Side-chain changes in a minibinder against a putative cellobiose-specific phosphotransferase IIB component

The starting design was a helical minibinder of 94 residues, modelled with its first and fourth helices against a putative cellobiose-specific phosphotransferase enzyme IIB component from the Terrabacteria group. All structures and effects described here were computed, and none was measured.

Target sequence: MKKITLLCAAGMSTSMLVKAMQKAAADENFECEIAAFPTSEAKEKAAGSDVILLGPQVRFQKGKIAELLPGIPVEAIDMRMYGRMDGAGVLKFAREKMNA

Starting design: SEEEEEEDALFEEHLRELVEELKGELSPEILRVLIRFIREAHKKGNAGKLSDEQARILRRVLKKASKKEREIVKEIIRVFFGEKSVKEVFAELQ

Computed backbone of the complex, before any changes:
Amino acid sequence: MKKITLLCAAGMSTSMLVKAMQKAAADENFECEIAAFPTSEAKEKAAGSDVILLGPQVRFQKGKIAELLPGIPVEAIDMRMYGRMDGAGVLKFAREKMNA
Amino acid sequence: SEEEEEEDALFEEHLRELVEELKGELSPEILRVLIRFIREAHKKGNAGKLSDEQARILRRVLKKASKKEREIVKEIIRVFFGEKSVKEVFAELQ
């Protein structure tokens, strides 16, 4: 089972995007765990992830997160994709980055 | 702190990139208001939520905006301030 972790700003509601991604995963019969946490919890919550996705609002922290969790791909979600709540697009992006 | 100063510099670089990306899609007035509120939220270290006053200001500048501009602003607000702020600004715009 693959683990996809989203890291976003503290207090930011990401439940709609996570649900949209979960729906897309079910539609594709892709078994994965998708969860979102604030960037302050990255070391604890993103450990063991197959890919870490950053909300575009915390894209500037990409380098810091990659240093905290070496060996895990860390990529920022496209702003328009995030803002449109494009769960299928974000899931496709995640799957491409974990296989790269 | 030194770590906080480095993050502030990276954040300001991110804002400059955002401005360049949106320059051709949003009027200068709308863009300046959005960037100001995004910067204010970062300085407060807050959860990225618009105040009632900020939402009121955004509604005022958005009344003159095209449909395309309103959709882009909705997406930006969702990214930086969340769905509750989107609803606050746009529920009363019509």
């Amino acid at each position: 089972m693959k683990k996809i972790t989203l890291l976003c700003a503290a207090g930011m509601s990401t439940s709609m995007l996570v649900k949209a991604m979960q729906k897309a995963a079910a539609d594709e019969n892709f078994e994965c765990e998708i969860a979102a946490f604030p960037t302050s919890e990255a070391k604890e919550k993103a450990a063991g992830s197959d890919v870490i996705l950053l909300g575009p609002q915390v894209r500037f922290q990409k380098g810091k997160i990659a240093e905290l969790l070496p060996g895990i791909p860390v990529e920022a979600i496209d702003m328009r994709m995030y803002g449109r709540m494009d769960g299928a697009g974000v899931l496709k992006f995640a799957r491409e980055k974990m296989n790269a | 702190s030194e770590e906080e100063e480095e993050e502030d510099a990276l954040f300001e670089e991110h804002l400059r990139e955002l401005v360049e990306e949106l320059k051709g899609e949003l009027s200068p007035e709308i863009l300046r208001v959005l960037i100001r509120f995004i910067r204010e939220a970062h300085k407060k270290g807050n959860a990225g939520k618009l105040s009632d006053e900020q939402a009121r200001i955004l509604r005022r500048v958005l009344k003159k905006a095209s449909k395309k501009e309103r959709e882009i602003v909705k997406e930006i607000i969702r990214v930086f301030f969340g769905e509750k702020s989107v609803k606050e600004v746009f529920a009363e715009l019509q």

The binder's Glu7, Leu10, Phe11 and His42 surrounded target Phe60, and its His14 lay against target Arg59. On helix 4, binder Val79 and Phe80 covered target Pro56, Gln57, Met79 and Tyr82, while binder Glu75 paired with target Arg80 and Arg84. Each round mutated the reference, meaning the best binder so far.

In round 1, p.His14Tyr + p.Val79Ala ranked better than the start and became the reference. Tyr14 kept the histidine's contact with target Arg59, added packing on Pro56 and Phe60, and hydrogen-bonded to the Pro56 backbone. Ala79 gave up the valine's contacts with target Pro56 and Met79, kept Tyr82, and formed a backbone hydrogen bond to Gln57. The smaller side chain may have let helix 4 settle closer, though either mutation could explain the gain.

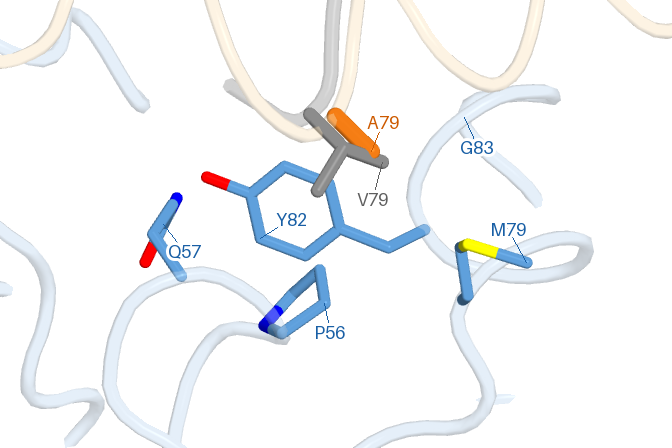
The site of p.Val79Ala, with the old side chain in gray, the new in orange, and target Pro56, Gln57, Met79, Tyr82 and Gly83 in blue. The close-ups each come from a single predicted structure, whose polar contacts are dashed; a bond that most other predictions lack is treated as absent in the text.

Round 2, p.Ala41Arg + p.Glu75Ile + p.Ala91Ser, had a positive predicted effect, and all three were carried forward. Ile75 packed against target Arg80, Gly83 and Arg84 as the glutamate had, while binder Glu21 took over the salt bridge to Arg80. Arginine stems are nonpolar, which may suit isoleucine. Binder Arg41 only grazed target Ala9 and Gln57, and Ser91 made no lasting contact.

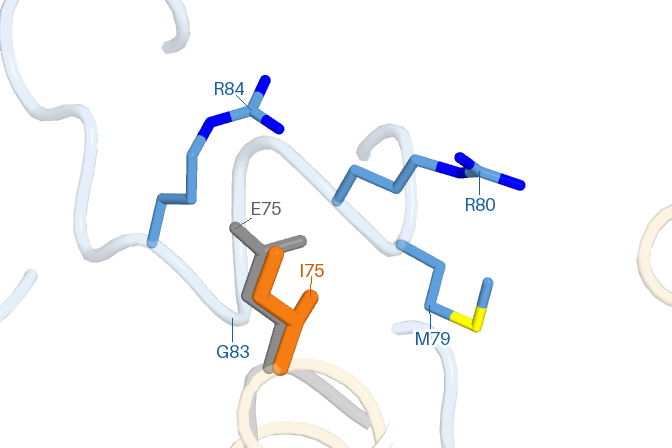
The mutation p.Glu75Ile beside target Met79, Arg80, Gly83 and Arg84.

Round 3 introduced p.Tyr14Phe + p.Glu21Leu + p.Leu22Phe and ranked worse. Without the hydroxyl, binder Phe14 could not hydrogen-bond to target Pro56, and Leu21 lost the salt bridge to target Arg80. Binder Ala79 also lost its backbone bond. New packing of Phe22 on target Met79 apparently did not offset these combined losses.

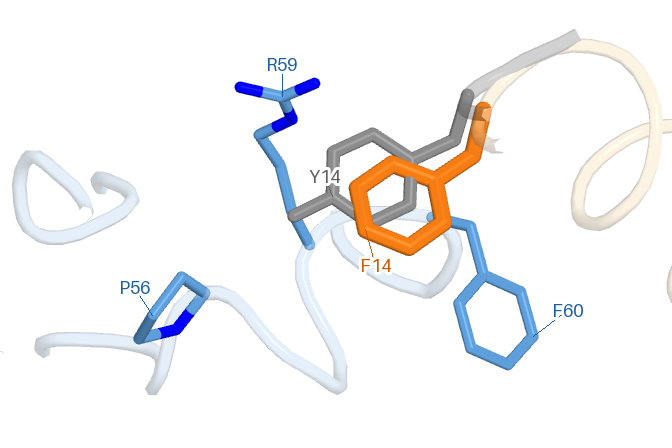
The mutation p.Tyr14Phe with target Pro56, Arg59 and Phe60.

The predicted effect of p.Ala9Arg + p.Arg41Leu + p.Ile75Tyr, in round 4, was negative. Neither binder Arg9 nor Leu41 held a target contact, and Tyr75 met the same residues as isoleucine. However, the binder's Glu21 salt bridge and Ala79 backbone bond disappeared, so the bulky ring may have displaced helix 4.

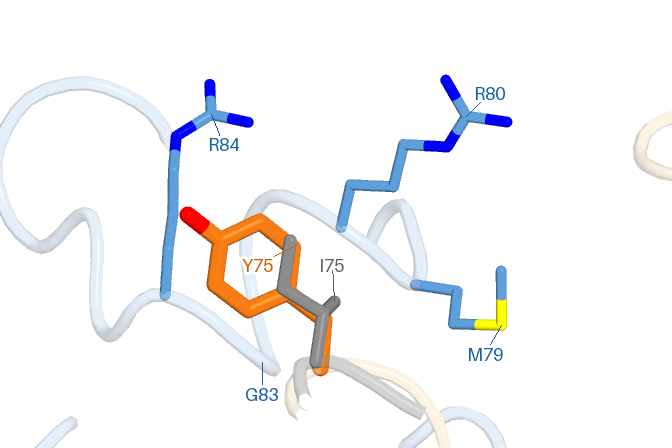
The mutation p.Ile75Tyr against target Met79, Arg80, Gly83 and Arg84.

In round 5, p.Glu21Gln + p.Phe80His left the ranking essentially unchanged and was not retained. Binder Gln21 rested on target Arg80 without a salt bridge, and His80 only brushed target Pro56, Gln57 and Met79, where phenylalanine had packed, along with Met12. Neither original contact appeared indispensable.

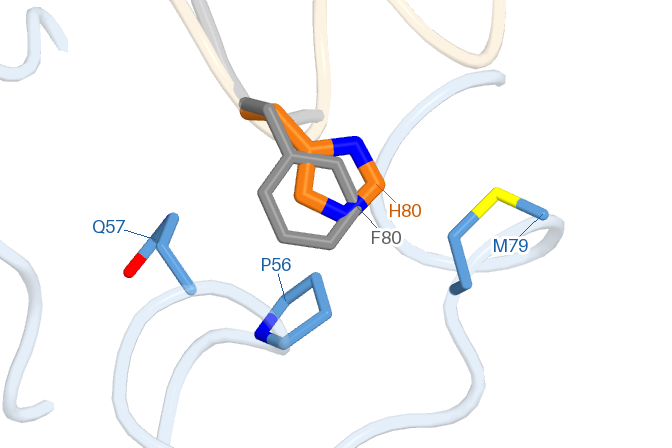
The mutation p.Phe80His near target Pro56, Gln57 and Met79.

Round 6, p.Glu17Ile + p.Ile76Asn, ranked far worse, and the binder could no longer be placed reliably. In the reference, binder Glu17 had paired with target Arg59, and Ile76 had packed on target Met79. Removing a charge pair and putting a polar amide against methionine were both plausible causes.

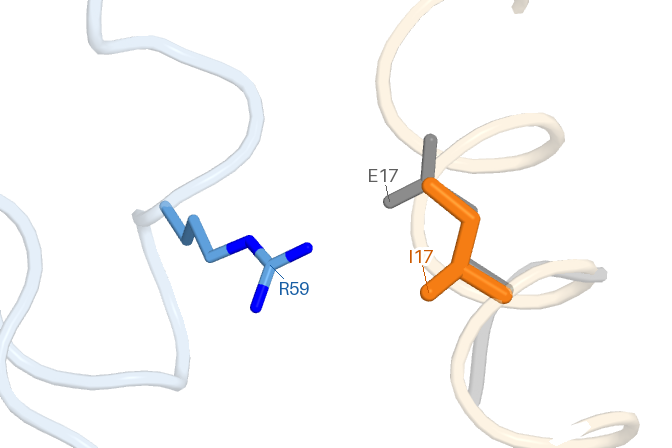
The mutation p.Glu17Ile with target Arg59, the variant superposed on the earlier design's pose.

Round 7 combined p.Asn46Gly + p.Ile72Leu, which was predicted to stabilize the complex and gave the new reference. Neither original residue had a steady contact. Binder Gly46, in a loop, now lightly touched target Ala9, and Leu72 grazed target Arg80. Such slight contacts did not explain the gain, although glycine may have eased the loop's conformation.

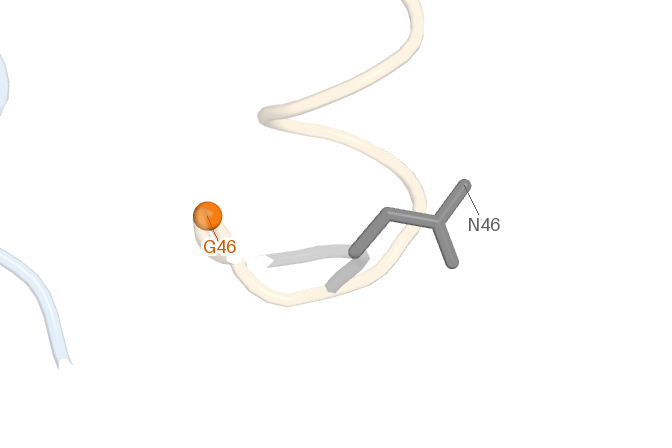
The site of p.Asn46Gly, with the old binder superposed on the new pose and no target residue near enough to draw.

In round 8, p.Ile75Glu + p.Ala79Val restored two starting residues and had a strongly negative predicted effect. Glu75 formed a salt bridge with target Arg84, and Val79 packed on target Pro56, Met79 and Tyr82 while keeping the backbone bond. Yet binder Phe80 lost target Pro56 and Met79, and binder Glu21 lost its salt bridge. This supported the Ile75 and Ala79 pair without separating their contributions.

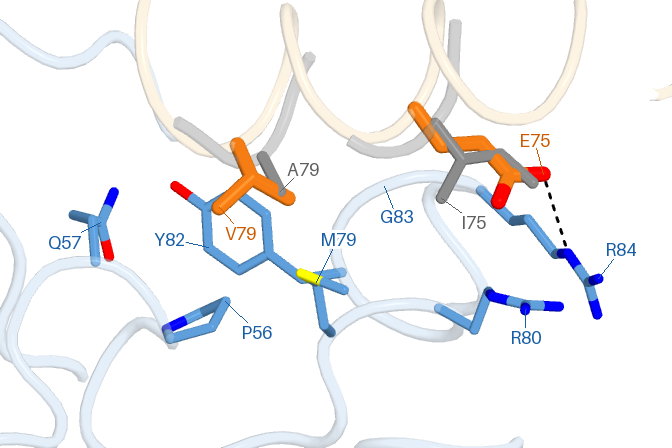
The mutations p.Ala79Val and p.Ile75Glu among target Pro56, Gln57, Met79, Arg80, Tyr82, Gly83 and Arg84.

Round 9, p.Glu7Val + p.Glu25Gln + p.Arg41Glu, ranked worse. Binder Val7 stayed on target Phe60 but could not pair with Lys64, and Gln25 reduced a salt bridge with target Arg80 to a hydrogen bond. Binder Glu41 made no steady contact, and binder Ala47 left target Ala10. Several small losses may have added up.

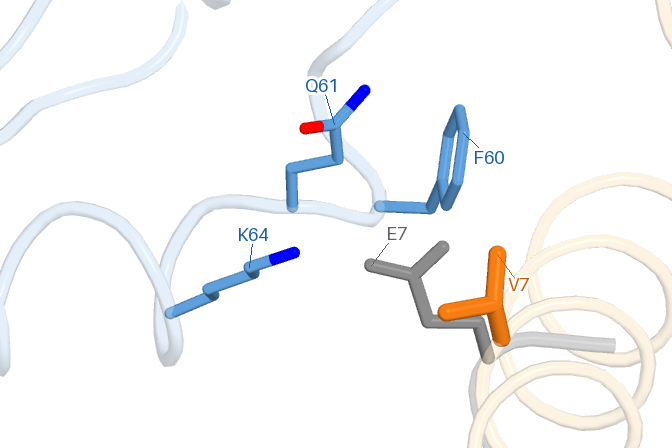
The mutation p.Glu7Val beside target Phe60, Gln61 and Lys64.

In round 10, p.Leu72Tyr + p.Ala79Leu was predicted to destabilize the complex markedly. Tyr72 hydrogen-bonded to target Arg80, but binder Glu21 and Glu25 both lost their salt bridges to it. Leu79 packed on target Pro56, Gln57, Met79 and Tyr82 at the expense of the backbone bond, suggesting that extra bulk held the helix away.

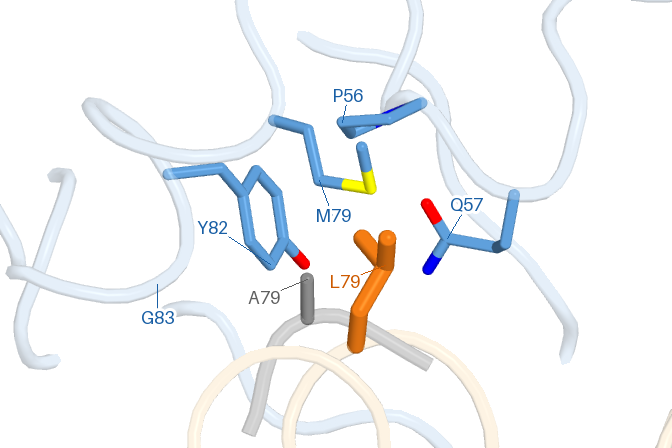
The mutation p.Ala79Leu with target Pro56, Gln57, Met79, Tyr82 and Gly83.

Round 11 brought p.Arg41Leu + p.His42Glu + p.Ala79Glu and ranked far worse, with no dependable binding pose. Binder His42 had lain on target Phe60, and Ala79 had occupied a largely nonpolar site. Carboxylates are costly to bury and probably suited neither place, while the loss of binder Arg41's light contacts may also have counted.

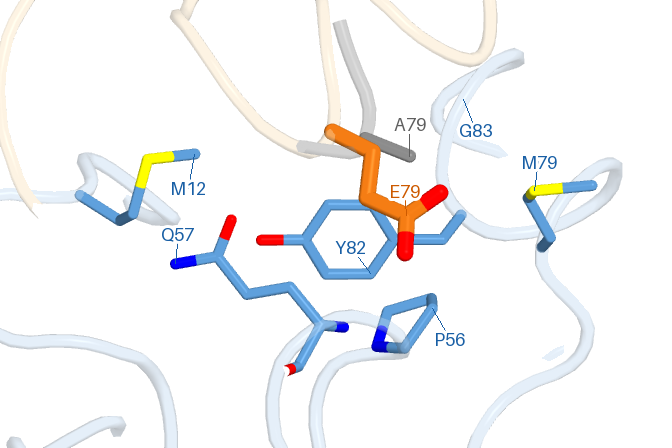
The mutation p.Ala79Glu amid target Met12, Pro56, Gln57, Met79, Tyr82 and Gly83.

For p.Glu7Gln + p.Phe11Met, in round 12, the predicted effect was neutral, and the reference stood. Both new side chains still packed on target Phe60. The salt bridge from position 7 to target Lys64 and the hydrogen bond from binder Tyr14 were lost at no evident cost.

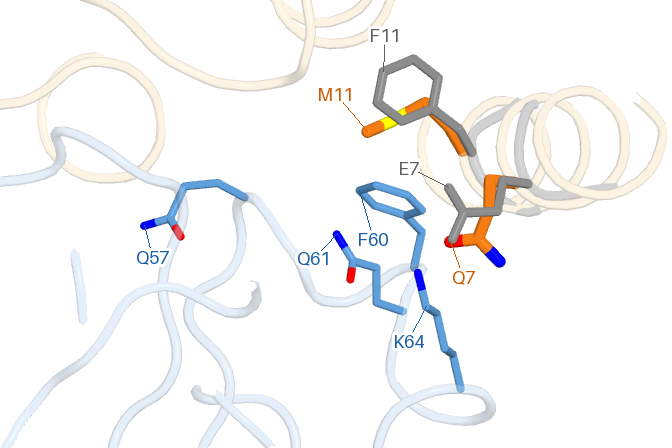
The mutations p.Glu7Gln and p.Phe11Met near target Gln57, Phe60, Gln61 and Lys64.

Round 13, p.Phe11His + p.Glu92Lys, ranked level with the reference and was not kept. His11 replaced phenylalanine against target Phe60, joined by binder Leu10, while position 92 remained without steady contact. Covering Phe60 seemed to allow varied chemistry.

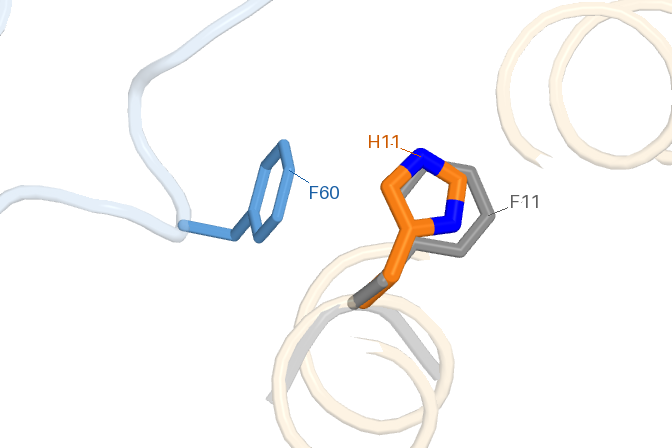
The mutation p.Phe11His against target Phe60.

In round 14, p.Tyr14Asn + p.Glu21Lys made no appreciable difference to the ranking and was set aside. Asn14 packed on target Arg59 and Phe60 without the bond to Pro56. Lys21 exchanged the target Arg80 salt bridge and an unfavorable approach to Asp78 for a like-charge approach to Arg59. The contacts did not explain this tolerance, which cautioned against blaming round 3 on those two bonds alone.

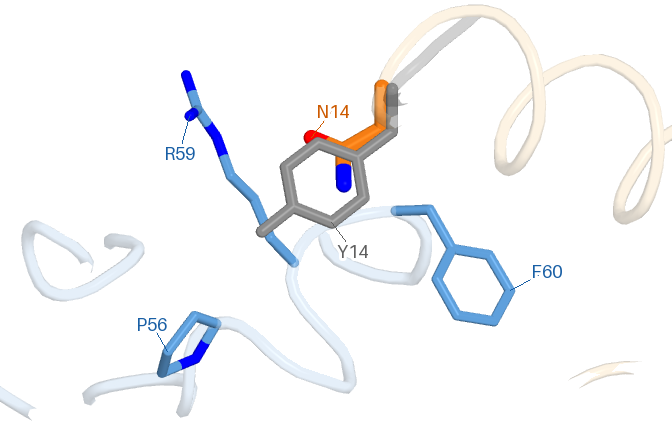
The mutation p.Tyr14Asn with target Pro56, Arg59 and Phe60.

The predicted effect of round 15, p.Leu10Ile + p.Leu22Gly + p.His42Phe, was strongly negative. Ile10 packed more fully on target Phe60, but Phe42 lay on target Gln57 instead of Phe60. Gly22 lost the leucine's faint contacts with target Met79 and Arg80 and, as a poor helix former, may have weakened helix 1.

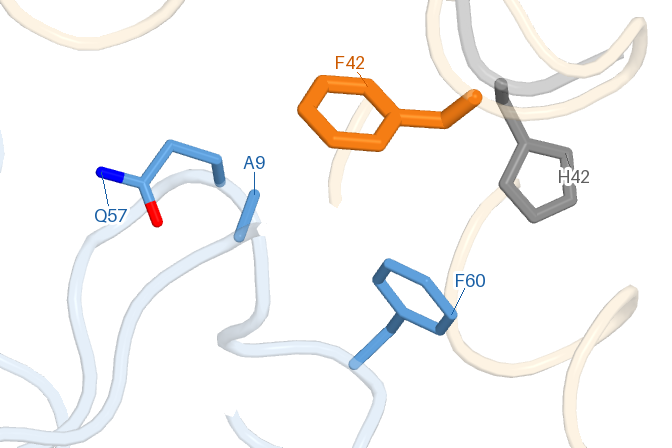
The mutation p.His42Phe near target Ala9, Gln57 and Phe60.

In round 16, p.Tyr14Gln + p.Glu17Asp + p.Phe80Leu ranked far worse and yielded no trustworthy pose. It removed two aromatic rings that had packed on target Pro56 and shortened the acid paired with target Arg59. Since positions 14 and 80 had each tolerated other substitutions, the shorter acid or the combination may have been responsible.

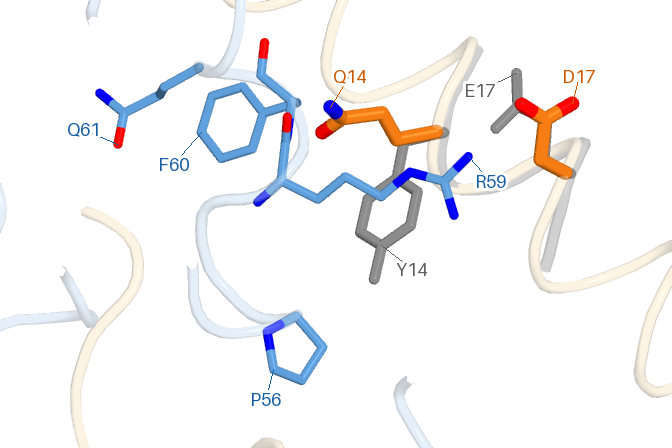
The mutations p.Tyr14Gln and p.Glu17Asp with target Pro56, Arg59, Phe60 and Gln61, the variant superposed on the earlier design's pose.

The best design overall came from round 7 and carried p.His14Tyr + p.Ala41Arg + p.Asn46Gly + p.Ile72Leu + p.Glu75Ile + p.Val79Ala + p.Ala91Ser. It ranked far better than the start, with a confidently predicted interface.

Final design: SEEEEEEDALFEEYLRELVEELKGELSPEILRVLIRFIRERHKKGGAGKLSDEQARILRRVLKKASKKERELVKIIIRAFFGEKSVKEVFSELQ

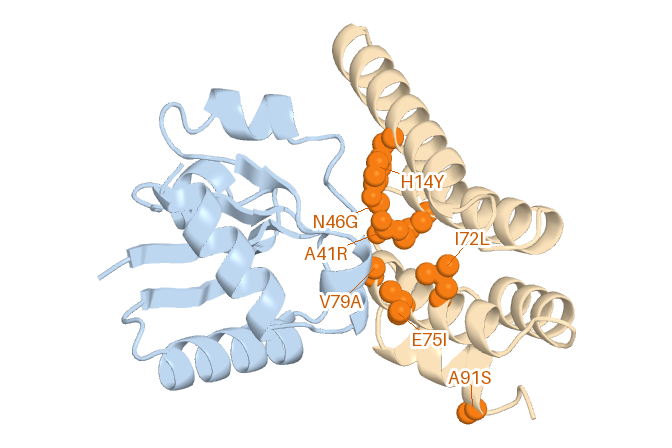
The final complex, with the target in pale blue, the binder in pale orange, and side chains that differ from the start as orange spheres.

The predictions favored a close-fitting helix 4, with small Ala79 bonding through its backbone to target Gln57, aliphatic Ile75 across target Arg80, Gly83 and Arg84, and hydrophobic Ile76 and a ring at position 80 near target Met79. On helix 1, they favored Tyr14 beside target Pro56 and Glu17 paired with target Arg59, while binder positions 7, 11 and 42 covered target Phe60. Binder positions 7, 11 and 21 accepted some substitutions, and the salt bridges from 7 and 21 appeared individually dispensable.

The predictions disfavored variants with larger or charged residues at binder position 79, glutamate or tyrosine at 75, glycine at 22, or replacements for Glu17, Arg41, His42 or Ile76. Because every round combined mutations, these preferences remained inferences, but added bulk and extra contacts repeatedly failed to improve the predicted complex when neighboring interactions were lost.